The target was a thioredoxin from Rikenellaceae, a member of a family of small redox proteins. Its binding site ran from the tryptophan beside the active-site cysteines to a partly acidic helix and the loops on either side of it. All structures were computed, and every statement about binding is a prediction drawn from a modeled interface, not a measurement.

Target sequence: MNNFKQTISRTTPTLVDFYATWCGPCRTMHPILDRLAETLGSRVTILRYDIDDPQNAELVAEHSVRSVPTLVLYRAGRVAWRGSGVVSADHLADIIARIEKER

Starting minibinder, 88 residues: DDANYNAEKDHMAINMLMSIFVLMAKSDALSKETYELAYKLFKKKKKRAKRRLKNPNLSKENREILESMYKFLKKILKVLKKKIKEFD

This is the structural model for those sequences.
């Protein structure tokens, strides 16, 4: 069963982080995402996928990942936002708050 | 030129090539010959990465990225070799 598809279909927002272990900016993003998860709790689900793991190759290809980190925010099975590079916790929290107010 | 070498760009190009191949394999049944060509391509990339790793003047950052790329290429080649064998 593809846990990814089940998770992104929820009305609770899912933030997907495509990263690589060699990626400096990815290492900067990880504590930002940890703090976001602590602040928002159950309001957001965070999934992380290593682009250098062949088990993730299909997901990486399907998301057209061309740089790391790539962040994709899902709600109800649809992409609500996508970004590359380091993004602040405040910016992500604002996006999530906006999405929560939609329906 | 080694002065302009960007291991991050090189590694991401490999990831993009793998993504293109994966999408092709999903959209249509690929021939054994196509898998063999992909194998040769990624093997050539692995050989080049190994040569670059012999350069003692690589920055620590470029060396880490190249080592990760080399390991990724080894994994890709293993998967491709298995797929080619399935035609036998």
């Amino acid at each position: 069963m593809n846990n990814f598809k089940q998770t992104i279909s929820r009305t609770t927002p899912t933030l997907v982080d495509f990263y690589a272990t060699w990626c400096g900016p990815c290492r900067t993003m990880h504590p930002i995402l940890d703090r976001l998860a602590e602040t928002l709790g159950s309001r957001v689900t965070i999934l992380r996928y290593d682009i250098d793991d062949p088990q993730n190759a299909e997901l990486v290809a399907e998301h057209s990942v061309r740089s790391v980190p790539t962040l994709v925010l899902y709600r109800a099975g649809r992409v609500a936002w996508r970004g590359s590079g380091v993004v602040s916790a405040d910016h992500l929290a604002d996006i999530i708050a906006r999405i929560e107010k939609e329906r | 030129d080694d002065a302009n070498y960007n291991a991050e760009k090189d590694h991401m190009a490999i990831n993009m090539l793998m993504s293109i191949f994966v999408l092709m394999a999903k959209s249509d049944a690929l021939s054994k010959e196509t898998y063999e060509l992909a194998y040769k391509l990624f093997k050539k990339k692995k050989k080049r990465a190994k040569r670059r790793l012999k350069n003692p003047n690589l920055s620590k950052e470029n060396r880490e990225i190249l080592e990760s790329m080399y390991k990724f290429l080894k994994k890709i080649l293993k998967v491709l070799k298995k797929k080619i064998k399935e035609f036998d």

The binder met the target with its first and third helices. Binder Glu8, His11, Met12, Ile65 and Ser68 surrounded target Trp22, while His11, Asn15 and Ser68 hydrogen-bonded to target Asp52. Farther along helix 1, Met18, Ser19, Val22 and Leu23 lay against the target's Ala57 to Ala61 stretch, and Lys26 formed salt bridges with its Glu58 and Glu62. Each design applied swaps to the parent sequence, the best binder up to that point, and was compared with it.

Met16Ile + Met18Ser + Ser19Ala + Lys26Arg reduced predicted binding. Ile16 still touched target Arg66, and Ala19 spread its packing across target Ala57, Val60 and Ala61. However, the short Ser18 no longer reached Ala57, Arg26 paired with target Glu58 but not Glu62, and binder Val22 left Ala61. These losses may have outweighed the gain.

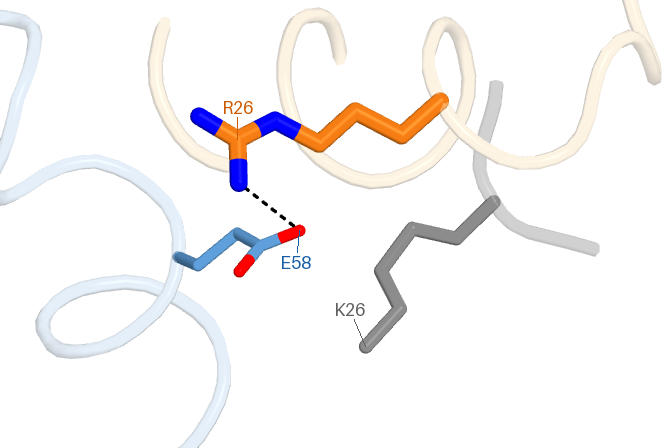
Lys26Arg near target Glu58, with the old binder laid onto the new pose; in close-ups the old side chain is gray, the new one orange and target residues blue. In every panel, a dashed line is a polar contact in that particular model; the description keeps to bonds found in a majority of the models.

With Glu8Leu + Leu23Ile, predicted affinity decreased sharply. Both new side chains kept their partners, target Trp22 and Ala61, and binder Ser68 gained a hydrogen bond to Trp22. Yet binder Asn15 lost its bond to the target Ile51 backbone and Val22 came off Ala61, suggesting that helix 1 sat less well.

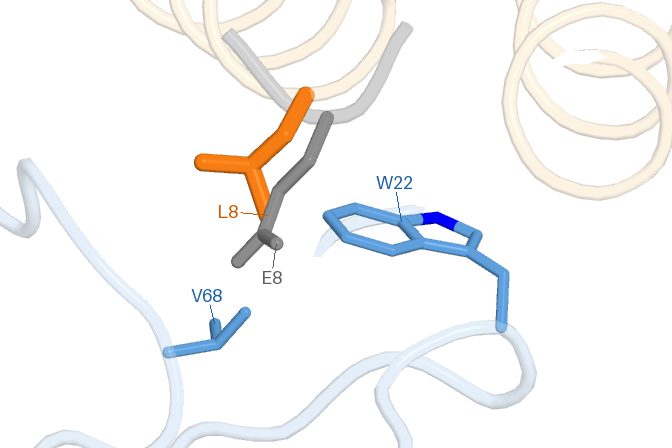
Glu8Leu beside target Trp22 and Val68.

Met12Glu + Ser19Glu + Ile65Gln + Phe72Asp was predicted to be strongly deleterious, and the complex could not be modeled reliably. Polar groups replaced the hydrophobic side chains that had covered target Trp22, Ile51 and Asp52. Adding carboxylates to a face that meets an acidic patch was a plausible further cost.

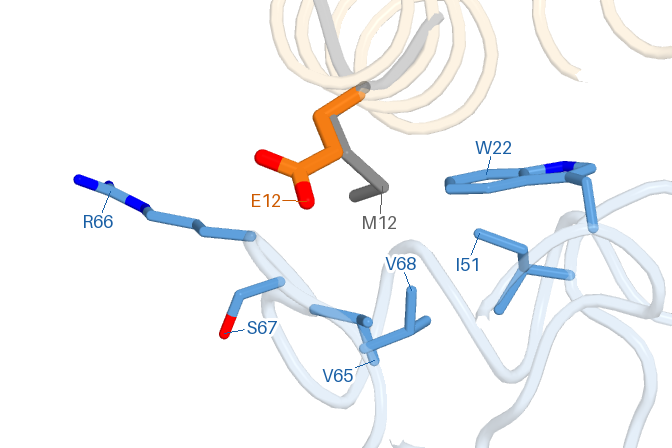
Met12Glu laid onto the parent's pose, near target Trp22, Ile51 and Arg66.

Met18Tyr + Phe72Tyr improved predicted binding. The tyrosines kept the old contacts with target Ala57 and Asp52, respectively, and binder Ile76 gained packing against target Pro54, although Val22 lost Ala61. Tyrosine offers a broad ring with a polar tip, which may suit this partly polar surface. Both swaps passed into the parent sequence, their separate contributions unknown.

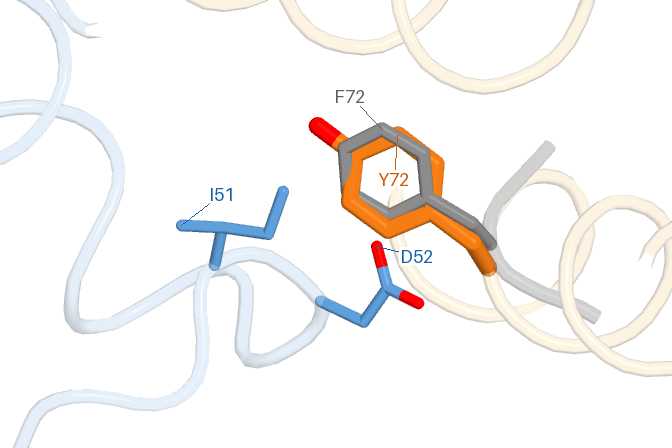
Phe72Tyr beside target Ile51 and Asp52.

Glu8Asp + His11Phe + Lys26Leu + Tyr72Phe underperformed badly in silico. Phe11 packed against target Trp22 and Asp52 but could not make histidine's hydrogen bonds to them. Leu26 touched target Glu58 without the charge needed for a salt bridge. Asp8 stayed on Trp22 and Phe72 added target Pro54, but packing apparently did not replace the polar pairings.

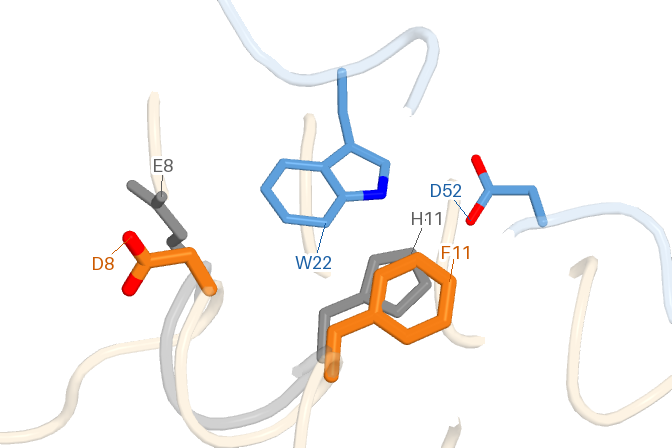
His11Phe and Glu8Asp next to target Trp22 and Asp52.

Lys26Thr + Tyr72His made the binder much less likely to bind, by the model. His72 gained hydrogen bonds to the side chain and backbone of target Asp52. Against that, Thr26 gave up the salt bridges to target Glu58 and Glu62, binder Asn15 lost the target Ile51 backbone, and Ile76 lost target Pro54. New hydrogen bonds did not guarantee a better interface.

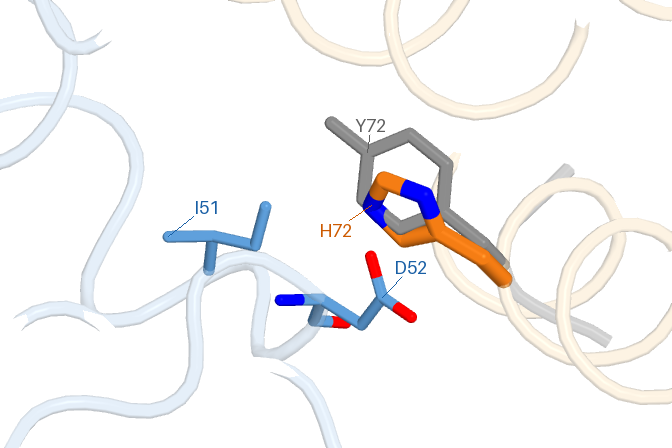
Tyr72His beside target Ile51 and Asp52.

For His11Met + Ser19Leu, predicted binding was greatly reduced, and no trustworthy pose emerged. Methionine could not reproduce the histidine's hydrogen bonds to target Trp22 and Asp52, and a branched leucine may have fitted poorly against target Ala61. Either swap could have been responsible.

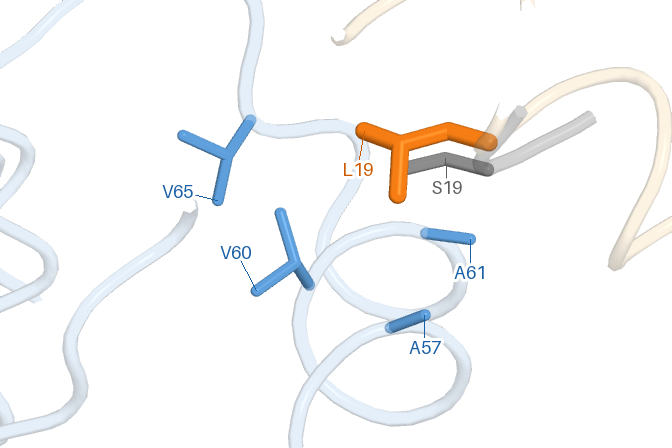
Ser19Leu with target Ala57, Val60, Ala61 and Val65.

Lys9Leu + Asn15Arg + Ser19Asp + Ala49Val caused a large decrease in predicted affinity. Binder positions 9 and 49 made no stable target contact before or after. The longer Arg15 still touched target Ile51 but hydrogen-bonded to the backbone of Val65 instead of Ile51. Asp19 put a charge against nonpolar target Ala61, where shedding water was probably costly.

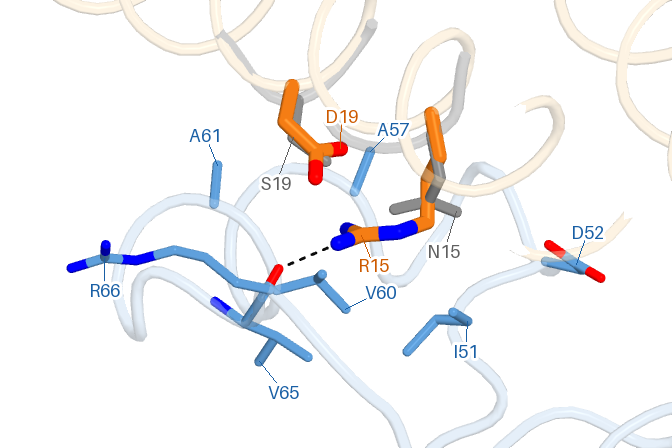
Asn15Arg and Ser19Asp among target Ile51, Asp52, Ala61 and Val65.

Met12Leu + Val79Phe was predicted to be deleterious. The flexible Met12 had reached target Trp22, Ile51, Arg66 and Ser67, whereas the shorter, branched leucine touched only Trp22. Phe79 lost valine's marginal contact with target Pro54. Binder Tyr72 took over from Ile76 on Pro54, and Lys26 lost its salt bridge to target Glu62.

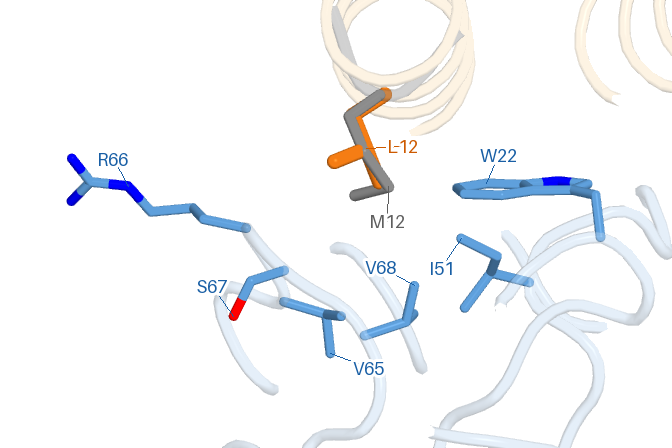
Met12Leu with target Trp22, Ile51, Arg66 and Ser67.

Asn15Glu + Ser19Tyr + Lys26Ala + Tyr72Phe underperformed by a wide margin in silico, leaving the binder's placement uncertain. Glu15 lacked the amide donor that had bonded to the target Ile51 backbone, and Ala26 could form no salt bridges. A bulky Tyr19 may also have crowded target Ala61.

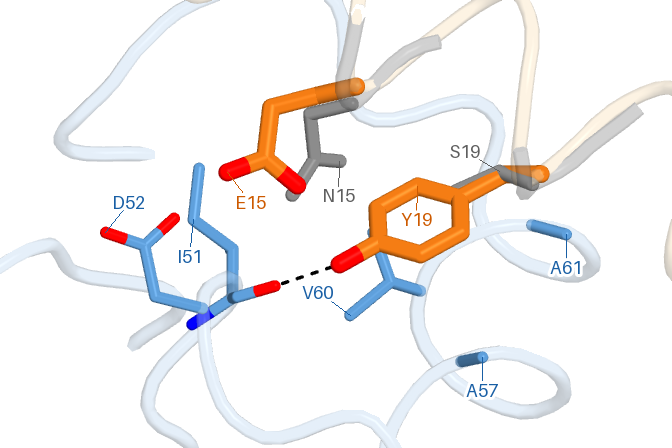
Ser19Tyr and Asn15Glu near target Ile51, Asp52, Ala57 and Ala61.

With Asp28Glu + Ala29Gly, predicted affinity increased. These binder positions, at the end of helix 1 and in the following loop, had no lasting contact with the target in either form, and Lys26 even lost its salt bridge to target Glu62. The contacts did not explain the gain, though glycine may have eased the turn out of the helix. Both swaps were carried forward.

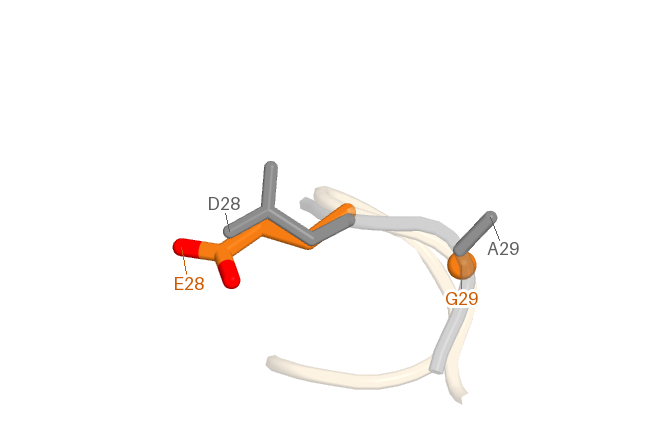
Asp28Glu and Ala29Gly, with no target residue close enough to be drawn.

Asn15Tyr + Ile65Leu greatly reduced predicted binding. Leu65 stayed on target Trp22, and Tyr15 touched target Ile51 but lost the hydrogen bond to its backbone. Binder Ser19 traded packing on target Val60 for a bond to the Ala57 backbone, Tyr72 picked up target Pro54, and Glu64 lost a salt bridge to target Arg27. The large ring may have shifted the fit.

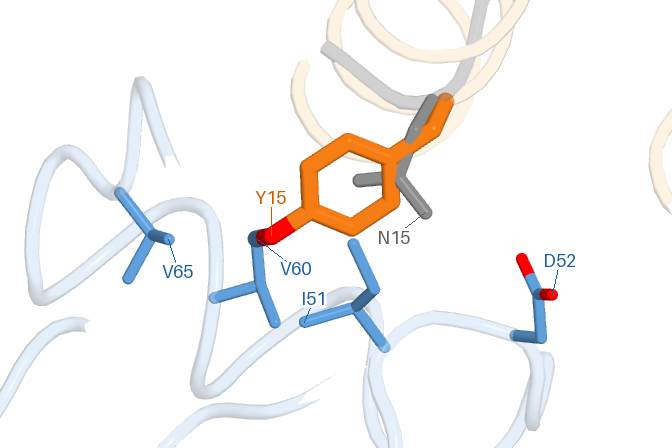
Asn15Tyr among target Ile51, Asp52, Val60 and Val65.

The model rated Met12Leu + Ile65Trp far less likely to bind. Trp65 lay against target Trp22, as isoleucine had, but Leu12 held none of methionine's contacts. Leucine had now twice covered less of the target, pointing to a need for reach at binder position 12.

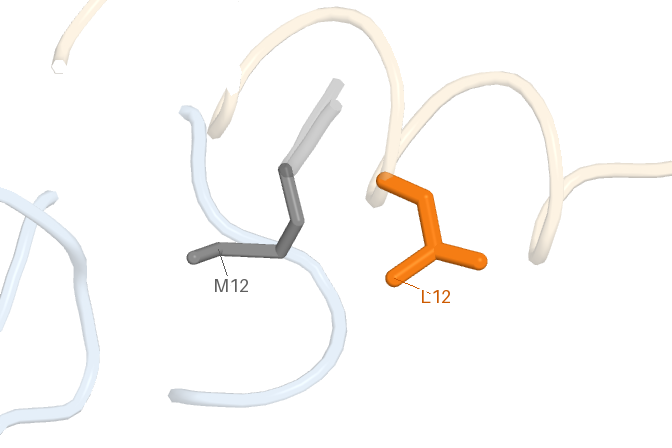
Met12Leu, with the old binder laid onto the new pose and no target residue close enough to be drawn.

Glu8Lys + His11Asp + Ile20Phe + Lys26Arg was predicted to be highly deleterious. Lys8 and Asp11 both kept contact with target Trp22, but Asp11 brought a negative charge close to target Asp52, where histidine had made a hydrogen bond. That likely repulsion, with binder Ile76 leaving target Pro54, may have outweighed Arg26 pairing with both target Glu58 and Glu62. Phe20 only grazed target Arg66.

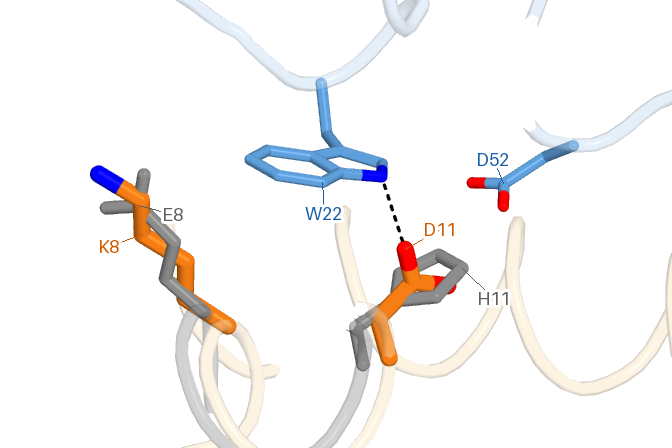
His11Asp and Glu8Lys beside target Trp22 and Asp52.

For Leu23Tyr + Lys26His + Glu64Trp + Ser68Leu, predicted affinity decreased steeply, and the model found no dependable binding arrangement. The swaps removed the charges that had paired with target Glu58 and Arg27, and added bulk beside target Ala61 and Trp22. Lost attraction and crowding were both possible causes.

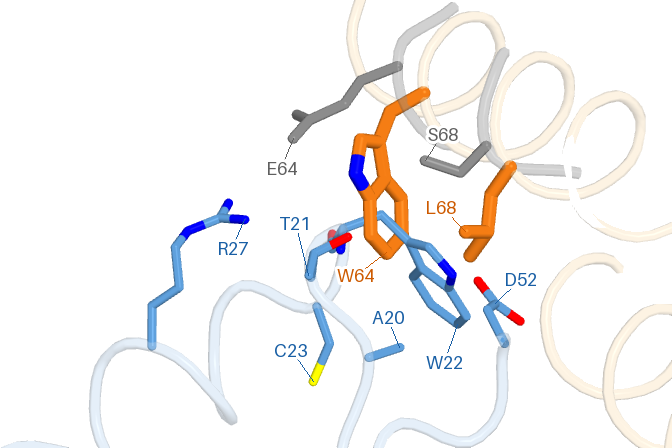
Glu64Trp and Ser68Leu laid onto the parent's pose, near target Trp22, Arg27 and Asp52.

Asp10Glu + Ser19Gln + Leu23Arg + Ser27Lys outperformed the parent sequence in silico. Gln19 kept serine's packing on target Val60 and Ala61, left Ala57, and reached the Val65 backbone with a hydrogen bond. Arg23 lay on Ala61 as leucine had, while also bonding to its backbone. Glu10 and Lys27 made no persistent target contact. Binder Met12 gained Val65, Val22 regained Ala61, and Lys26 recovered its salt bridge to target Glu62. Lost were the packing of Tyr18 on Ala57 and of Lys26 on Glu58, and the pairing of Glu64 with target Arg27. The new backbone bonds plausibly drove the gain, though no swap was tested alone, and all four were kept.

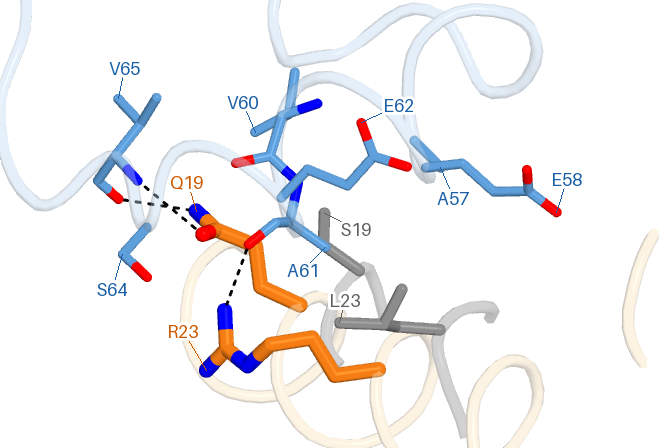
Ser19Gln and Leu23Arg with target Val60, Ala61, Glu62 and Val65.

This last design was the best overall, with a confidently modeled interface and predicted binding greatly improved over the start. It carried Asp10Glu + Met18Tyr + Ser19Gln + Leu23Arg + Ser27Lys + Asp28Glu + Ala29Gly + Phe72Tyr.

Final sequence: DDANYNAEKEHMAINMLYQIFVRMAKKEGLSKETYELAYKLFKKKKKRAKRRLKNPNLSKENREILESMYKYLKKILKVLKKKIKEFD

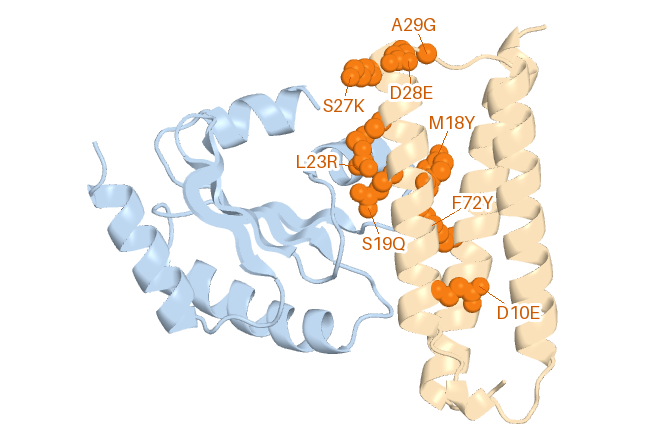
The whole final complex, with the target pale blue, the binder pale orange and side chains that differ from the start as orange spheres.

Because swaps always came in groups, the preferences at single positions remained inferences. Around target Trp22, Ile51 and Asp52, the predictions favored binder His11 and Asn15 as compact hydrogen-bonding residues, a long, flexible Met12 reaching toward Val65, Arg66 and Ser67, and Tyr72 against Asp52. Binder Glu8, Ile65 and Ser68 covered Trp22, Met16 rested on target Arg66, and Lys75 on target Pro54. Along the target's helix and the loop after it, they favored long side chains that both pack and donate hydrogen bonds to the backbone, as Gln19 and Arg23 did, with nonpolar Val22 alongside and a positive Lys26 facing Glu58 and Glu62. They disfavored designs with acidic residues at binder positions 11, 15 or 19, a hydrophobic replacement for His11, leucine at 12, bulky residues at 15, leucine or tyrosine at 19, or no positive charge at 26.